# Editing a nanobody against a plasmid pRiA4b ORF-3 family protein

The starting design is a nanobody that rests its three binding loops (CDRs) and part of its framework against a bacterial protein of the plasmid pRiA4b ORF-3 family. Every structure and binding outcome here comes from computation rather than measurement.

Target sequence, possibly a single domain: MNNYLYQLKITLLKSKPPIWRRFTVPSTFTLDNLHDVVQIVMGWTDSHLHEFIIDAEHYTNDPEGYGDGLPSNKYRLNRLIFQEGQTFSYIYDFGDYWVHKIVVEKILPVDSTTEEGKEVTCITGKRASPPEDVGGIYGYMEFCEAIKDSEHKEHDSYVEWVGEDFDPNEFDIDYINIELDEYMSKSPNKR

Starting binder: QVQLVESGGGSVQAGGSLRLSCAASGVTGIILVMGWFRQAPGKQREFVAAIYLIIDITYYADSVKGRFTITRDNAKNTMYLQMDSLKPEDTAVYYCNAKIQDGRRGAEDYWGQGTQVTVSS

Structure prediction before any mutation:
Amino acid sequence: MNNYLYQLKITLLKSKPPIWRRFTVPSTFTLDNLHDVVQIVMGWTDSHLHEFIIDAEHYTNDPEGYGDGLPSNKYRLNRLIFQEGQTFSYIYDFGDYWVHKIVVEKILPVDSTTEEGKEVTCITGKRASPPEDVGGIYGYMEFCEAIKDSEHKEHDSYVEWVGEDFDPNEFDIDYINIELDEYMSKSPNKR
Amino acid sequence: QVQLVESGGGSVQAGGSLRLSCAASGVTGIILVMGWFRQAPGKQREFVAAIYLIIDITYYADSVKGRFTITRDNAKNTMYLQMDSLKPEDTAVYYCNAKIQDGRRGAEDYWGQGTQVTVSS
Repeated sequence: MNNYLYQLKITLLKSKPPIWRRFTVPSTFTLDNLHDVVQIVMGWTDSHLHEFIIDAEHYTNDPEGYGDGLPSNKYRLNRLIFQEGQTFSYIYDFGDYWVHKIVVEKILPVDSTTEEGKEVTCITGKRASPPEDVGGIYGYMEFCEAIKDSEHKEHDSYVEWVGEDFDPNEFDIDYINIELDEYMSKSPNKR
Repeated sequence: QVQLVESGGGSVQAGGSLRLSCAASGVTGIILVMGWFRQAPGKQREFVAAIYLIIDITYYADSVKGRFTITRDNAKNTMYLQMDSLKPEDTAVYYCNAKIQDGRRGAEDYWGQGTQVTVSS
């Protein structure tokens, strides 16, 4: 199998304005490694189960999931992704049901890494991810309306719940890349 | 209140076909996933098929792939399961399931009452 670098764009479906990230991973990552990277670029806590849906097949860490789902830690990206423009889905948290579309934007030779030689890098993105447990995308939309309007009847409750420093437009790429570097320093041999 | 009502069950001989329907009513939220599960006597409930409505993807258990087809009629707010080439091991009570995000917090599962499918040799 040839080793490549995949440039991926992940978009949280139904987000308006769009919440998305563009990043790279090696083709030898498992889907579970990809899940870890997604958690970092989205700024989430890996507190819930996930699944990937690729060509109508399910890969998950949920032993109680639908159907005959396959273990996400047993499948590498280079077995599943073969062409630029290929898309697949990622679902995080089966209660809040955060559905994402992932697009394979580029398939690059491994020696096409950044000037720092890094294989895992967040290139760009937009907006903060919804807070954990806010109630899915429609709960997040209600949350955003409430926190921006001090006269909203739920304003004080939501502000207390999330903290006063939540900014829906925040995207801290430097912090994300520090976290990705730390991940790679601890688990460079994820099989 | 959310109600899921199955219909279309019955008895057929092996090799035959049946079409199940599930009508949803009382939904005030967003339906995320609709699907079918089945339970044979003395067995655990098992997944059969689902349609993920936000991404419009269908998924089938390996045991029914190529024989069963799940569809949705948006005009009738009804989901269908077309079951072809039926086998005796398909005998079970079939349940409609919907995962619905209704109101303030996460998705909840709703279940229909079930419809009996019996396939005789």

Numbering runs sequentially along each chain, without an antibody scheme. The binder's CDR1 and framework gather around target Tyr66, and CDR1 also reaches target Tyr97 and Tyr138. CDR2 lies across target Ile53, His58 and Ile91, while CDR3 hydrogen-bonds to the target backbone at Gly95 and Gly135. Each step edits the binder and compares the result with the best so far, called the working design.

## Step 1: Position 105

Problem: Binder Arg105, in CDR3, only grazes target Asp133 and Gly135. How would predicted binding shift with glutamine in its place?

Solution: It would probably not shift, and the working design stays. Gln105 makes no lasting target contact, which suggests the arginine contributes little.

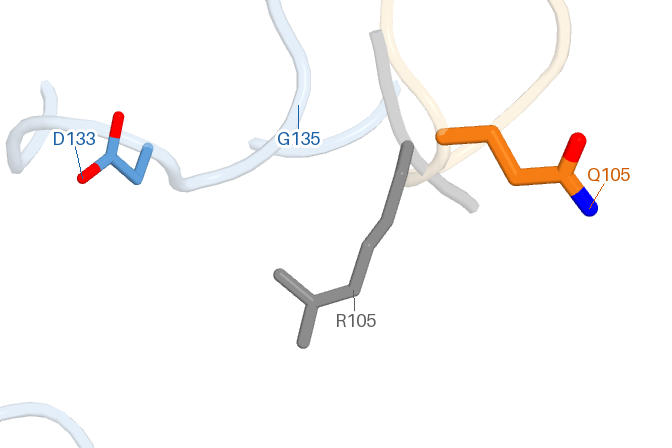
Glutamine in place of Arg105 near target Asp133 and Gly135, with the old side chain gray, the new one orange and the target blue. Throughout, dashed lines are the polar contacts of just the one model drawn; some don't hold up in repeat predictions, and the text doesn't count them.

## Step 2: Position 33

Problem: Binder Val33, in CDR1, packs against target Tyr66 and Tyr97. Should tryptophan in its place be expected to bind worse?

Solution: Yes, it is predicted to bind worse, so valine stays. The variant cannot be placed reliably on the target. A double ring may be too bulky beside these tyrosines.

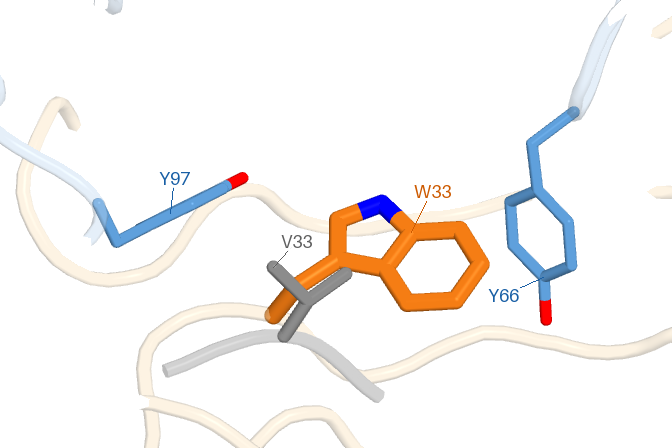
Tryptophan in place of Val33, with target Tyr66 and Tyr97.

## Step 3: Positions 57, 101 and 106

Problem: In CDR2, binder Ile57 packs against target Ile53. In CDR3, Gln101 hydrogen-bonds to the backbone of target Gly135, and Gly106 brushes target Gly95, Asp96 and Gly135. With serine in place of Ile57, lysine in place of Gln101 and proline in place of Gly106, does the modelled binder hold on as well?

Solution: Yes, it is predicted to hold far better, and all three edits enter the working design. Ser57 only skims target Ile53 and Ala56. Lys101 keeps the backbone bond and lies against target Asp96, while Pro106 packs on target Gly95.

Elsewhere, binder Ile55, Arg104 and Ala107 gain packing on target Ile53, Gly139 and Gly95, respectively. Binder Val33 leaves target Tyr97, and binder Ile54 leaves target Lys14. Lysine may suit its acidic neighbor and proline may stiffen the loop, but no edit can be credited alone.

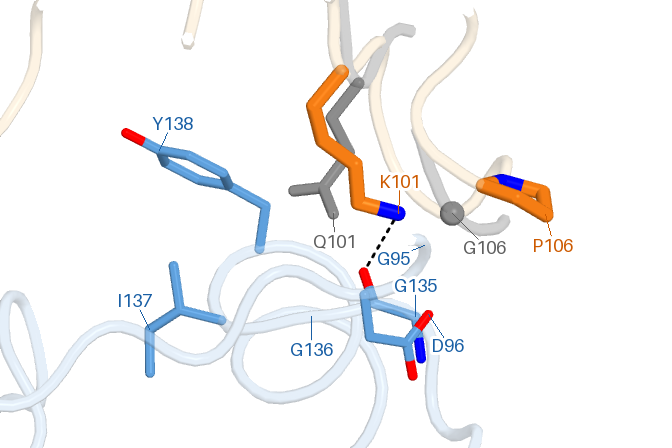
Lysine in place of Gln101 and proline in place of Gly106, with target Gly95, Asp96 and Gly135 through Tyr138.

## Step 4: Position 33

Problem: Binder Val33 now packs against target Tyr66. How would predicted binding shift with phenylalanine in its place?

Solution: It would likely weaken greatly, and valine stays. No dependable binding arrangement emerges. Together with the tryptophan result, this suggests too little room for an aromatic ring.

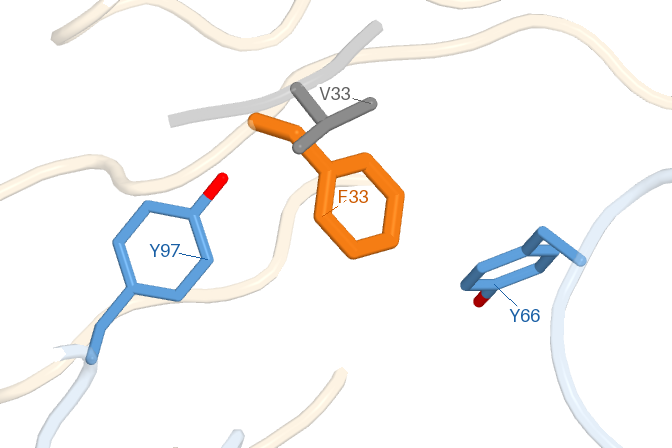
Phenylalanine in place of Val33, with target Tyr66 and Tyr97.

## Step 5: Position 57

Problem: Binder Ser57 lightly touches target Ile53 and Ala56. Is arginine in its place expected to bind worse?

Solution: Yes, far worse by prediction, so serine stays. The variant's position on the target is uncertain. A long, charged side chain may fit poorly against these nonpolar residues.

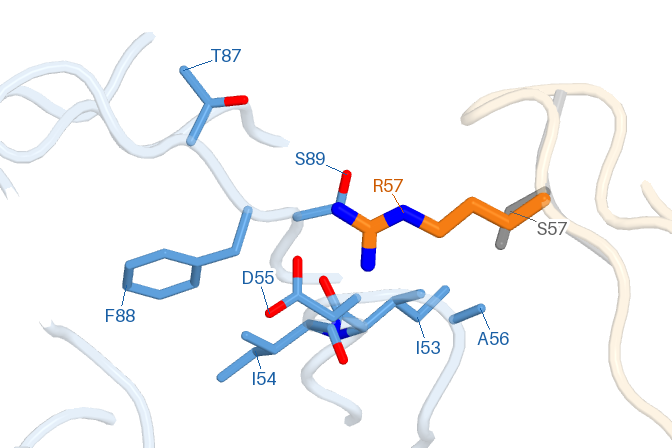
Arginine in place of Ser57, laid onto the earlier design's pose, with target Ile53 through Ala56 and Thr87 through Ser89.

## Step 6: Position 59

Problem: Binder Tyr59, in CDR2, packs on target His58 and Gly67 and hydrogen-bonds to the backbone of target Asp68 and Gly69. With asparagine in its place, does the modelled binder hold on as well?

Solution: Yes, about as well in the prediction, and the working design keeps tyrosine. Asn59 retains only the His58 contact. Binder Asp109 gains a hydrogen bond to target Tyr66, and binder Asp62 gains a backbone hydrogen bond to target Asp68, though their negative charges come close. Gains and losses may cancel.

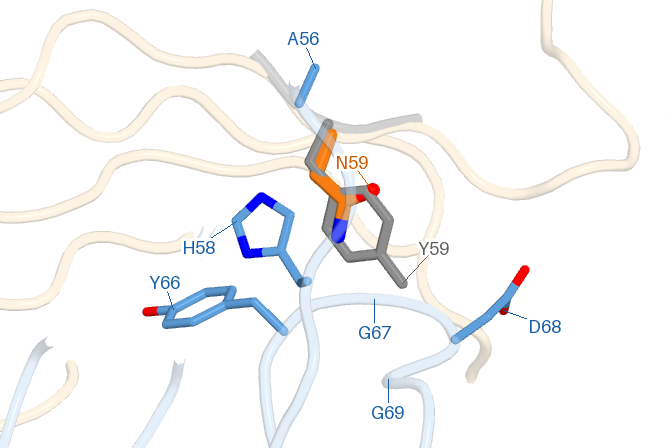
Asparagine in place of Tyr59, with target Ala56, His58 and Tyr66 through Gly69.

## Step 7: Position 107

Problem: Binder Ala107, in CDR3, packs on target Gly95 and shares a backbone-to-backbone hydrogen bond with it. How would predicted binding shift with serine in its place?

Solution: It would likely weaken, so alanine stays. Ser107 keeps that bond and adds one to the backbone of target Phe94, but loses the packing. A snug methyl group seems more valuable here than an extra polar contact.

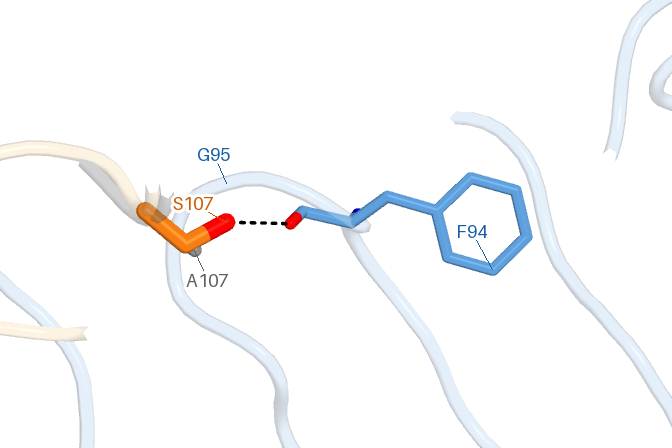
Serine in place of Ala107, with target Phe94 and Gly95.

## Step 8: Position 106

Problem: Binder Pro106 rests on target Gly95. Should threonine in its place be expected to bind worse?

Solution: Yes, much worse by prediction, and proline stays. The variant finds no convincing position on the target. Proline's ring may both supply packing and hold CDR3 in a shape that threonine supports poorly.

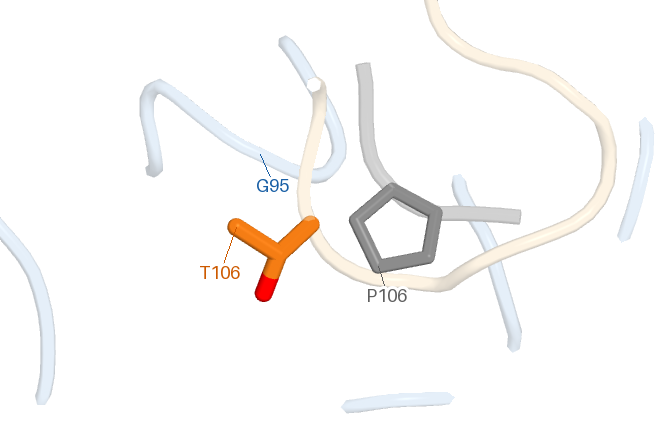
Threonine in place of Pro106, with target Gly95.

## Step 9: Position 99

Problem: Binder Lys99, in CDR3, sits at the fringe of target Phe94 and Tyr97. With phenylalanine in its place, does the modelled binder hold on as well?

Solution: No, it is predicted to hold far less well, so lysine stays. No trustworthy complex results, and lysine's faint contacts do not explain so large a loss. Its flexibility or charge may matter.

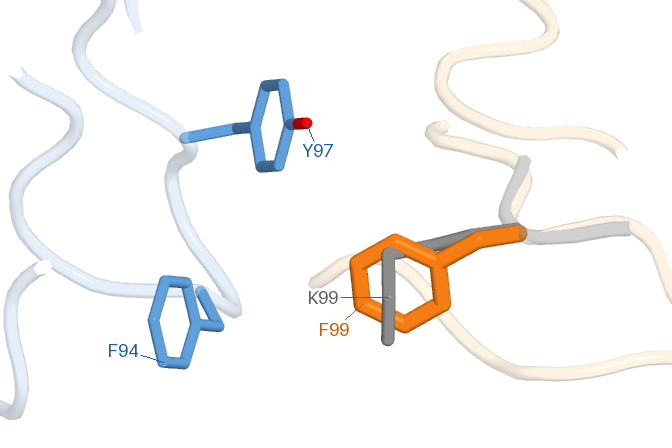
Phenylalanine in place of Lys99, laid onto the earlier design's pose, with target Phe94 and Tyr97.

## Step 10: Position 107

Problem: Binder Ala107 packs on target Gly95 and bonds to its backbone. How would predicted binding shift with glutamate in its place?

Solution: It would likely weaken sharply, and alanine stays. The variant cannot be positioned with confidence. As with serine, polarity seems unwelcome, and glutamate adds bulk and charge where the backbones meet.

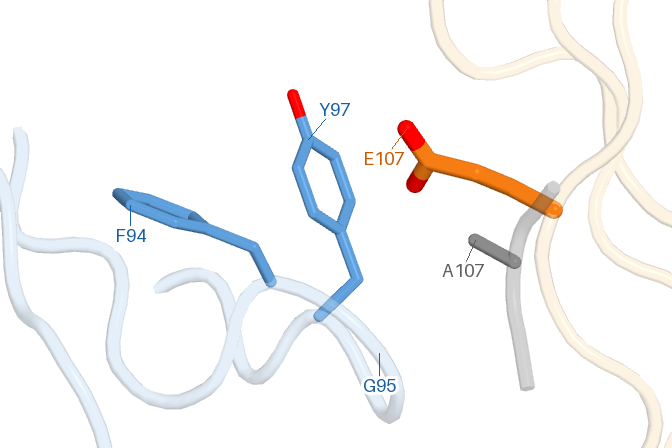
Glutamate in place of Ala107, with target Phe94, Gly95 and Tyr97.

## Step 11: Position 58

Problem: Binder Thr58, in CDR2, just reaches target Ala56. Is valine in its place expected to bind worse?

Solution: No, predicted binding is about the same, and threonine stays. Val58 makes the same faint contact, while binder Asp109 gains a hydrogen bond to target Tyr66. Trading a hydroxyl for a methyl probably matters little at the interface's edge.

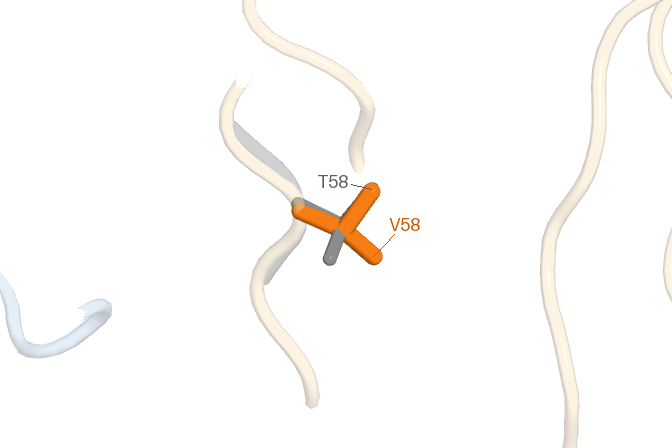
Valine in place of Thr58, with no target residue near enough to draw.

## Step 12: Position 32

Problem: Binder Leu32, in CDR1, packs against target Tyr97. With isoleucine in its place, does the modelled binder hold on as well?

Solution: No, it is predicted to hold less well, so leucine stays. Ile32 still packs on Tyr97, and binder Ala107 joins it, but binder Asp62 approaches the like charge of target Asp68. That repulsion or isoleucine's different branching may be responsible, though the contacts do not settle it.

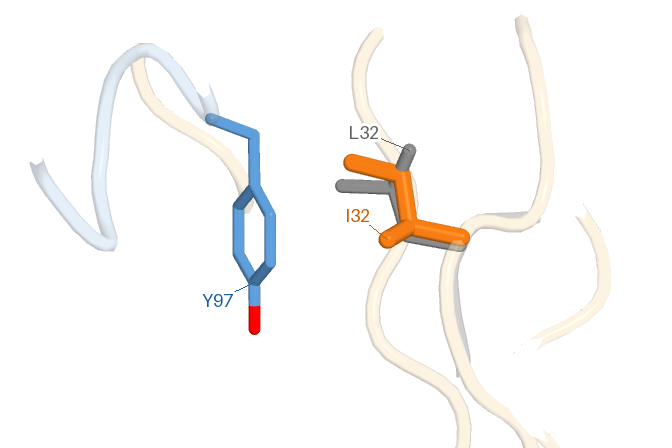
Isoleucine in place of Leu32, with target Tyr97.

## Step 13: Position 105

Problem: Binder Arg105 now has no persistent target contact. How would predicted binding shift with histidine in its place?

Solution: It would probably strengthen, and histidine joins the working design. His105 only brushes target Gly95, and binder Arg104 loses its packing on target Gly139, so the contacts do not explain the gain. Glutamine made no difference earlier, so simply removing the charge seems an unlikely reason.

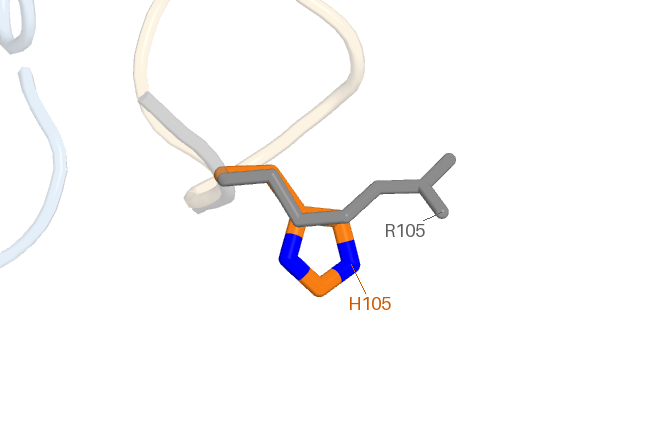
Histidine in place of Arg105, with no target residue near enough to draw.

## Step 14: Position 30

Problem: Binder Ile30, in CDR1, packs against target Tyr138. Should glutamate in its place be expected to bind worse?

Solution: No, it is predicted to bind better, and the edit is carried forward. Glu30 trades that packing for a salt bridge with target Lys14. Binder Phe47 and Ile54 gain packing on target Tyr66 and Tyr97, respectively, and binder Asp62 gains a backbone hydrogen bond to target Asp68. The charge pair plausibly helps seat the binder.

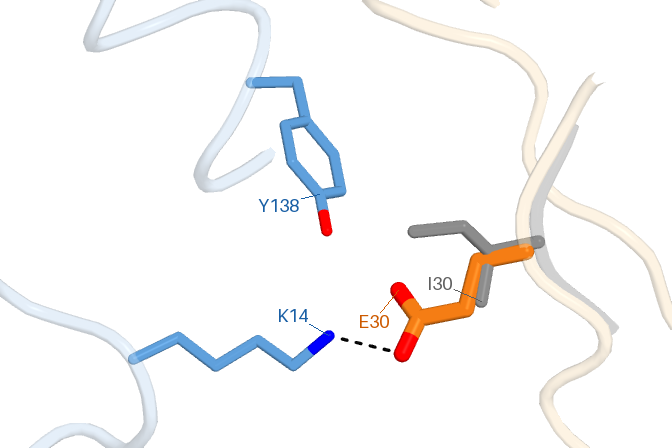
Glutamate in place of Ile30, with target Lys14 and Tyr138.

## Step 15: Position 57

Problem: Binder Ser57 still skims target Ile53 and Ala56. With arginine in its place in this newer working design, does the modelled binder hold on as well?

Solution: No, it is again predicted to hold far less well, and serine stays. Arg57 lies against target Asp55 without forming a salt bridge. Binder Asp62 moves away from the like charge of target Asp68, but binder Asn97 loses its hydrogen bond to target Tyr66. Accommodating the long side chain may disturb the wider fit.

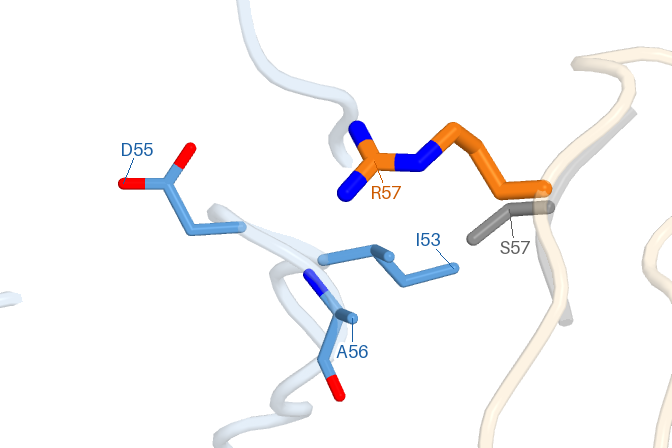
Arginine in place of Ser57, with target Ile53, Asp55 and Ala56.

## Step 16: Position 57

Problem: Binder Ser57 makes only glancing contact with target Ile53 and Ala56. How would predicted binding shift with phenylalanine in its place?

Solution: It would likely weaken, so serine stays. Phe57 packs on both residues, and binder Tyr52 and Asn97 gain packing on target Glu51 and Tyr66, respectively. However, hydrogen bonds are lost between binder Tyr59 and target Gly69, and between binder Asp62 and target Asp68. As with arginine, bulk here seems to cost bonds elsewhere.

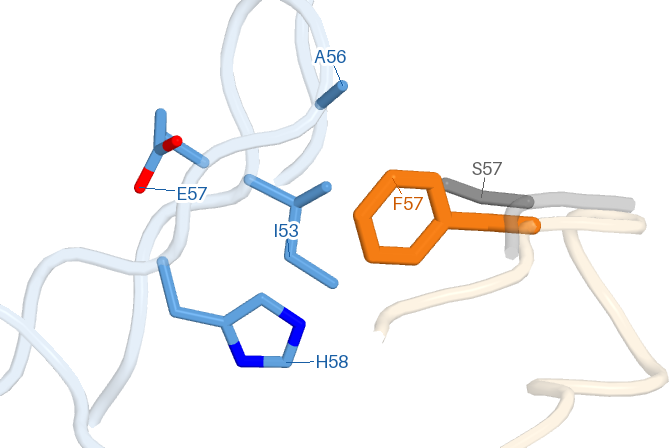
Phenylalanine in place of Ser57, with target Ile53, Ala56, Glu57 and His58.

## What the predictions favor

The best design comes from step 14 and is predicted to bind far better than the start, with a confidently modelled interface. It carries Glu30, Ser57, Lys101, His105 and Pro106.

Final binder: QVQLVESGGGSVQAGGSLRLSCAASGVTGEILVMGWFRQAPGKQREFVAAIYLIIDSTYYADSVKGRFTITRDNAKNTMYLQMDSLKPEDTAVYYCNAKIKDGRHPAEDYWGQGTQVTVSS

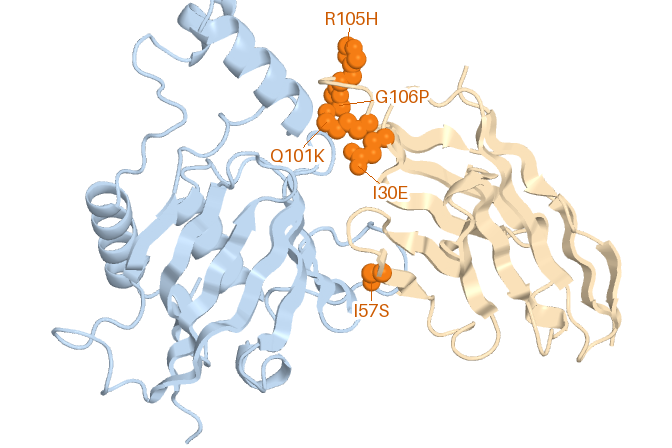
The whole final complex, with the target pale blue, the binder pale orange and the side chains that differ from the start as orange spheres.

The predictions favor close packing around the target's tyrosines. Target Tyr66 meets binder Val33, Phe37, Phe47 and Tyr52 and hydrogen-bonds with binder Asn97. Target Tyr97 meets binder Leu32, Ile54 and Lys99, while binder Tyr52 and Ile55 cover target Ile53. At target Gly95, the preference is for compact, nonpolar partners, namely binder Pro106 and Ala107.

Around this core, the modelled interface pairs opposite charges: binder Glu30 with target Lys14, Lys101 with target Asp96, Lys65 with target Glu57, and Arg104 with target Glu142 and Glu154. The last two pairings are untested by edits. Histidine is favored at binder position 105 for unclear reasons, and a small serine at 57, while 58 and 59 tolerate the changes tried.

In the binder, the predictions argue against aromatic rings at 33 and 99, bulky side chains at 57, polar ones at 107, isoleucine at 32 and threonine at 106.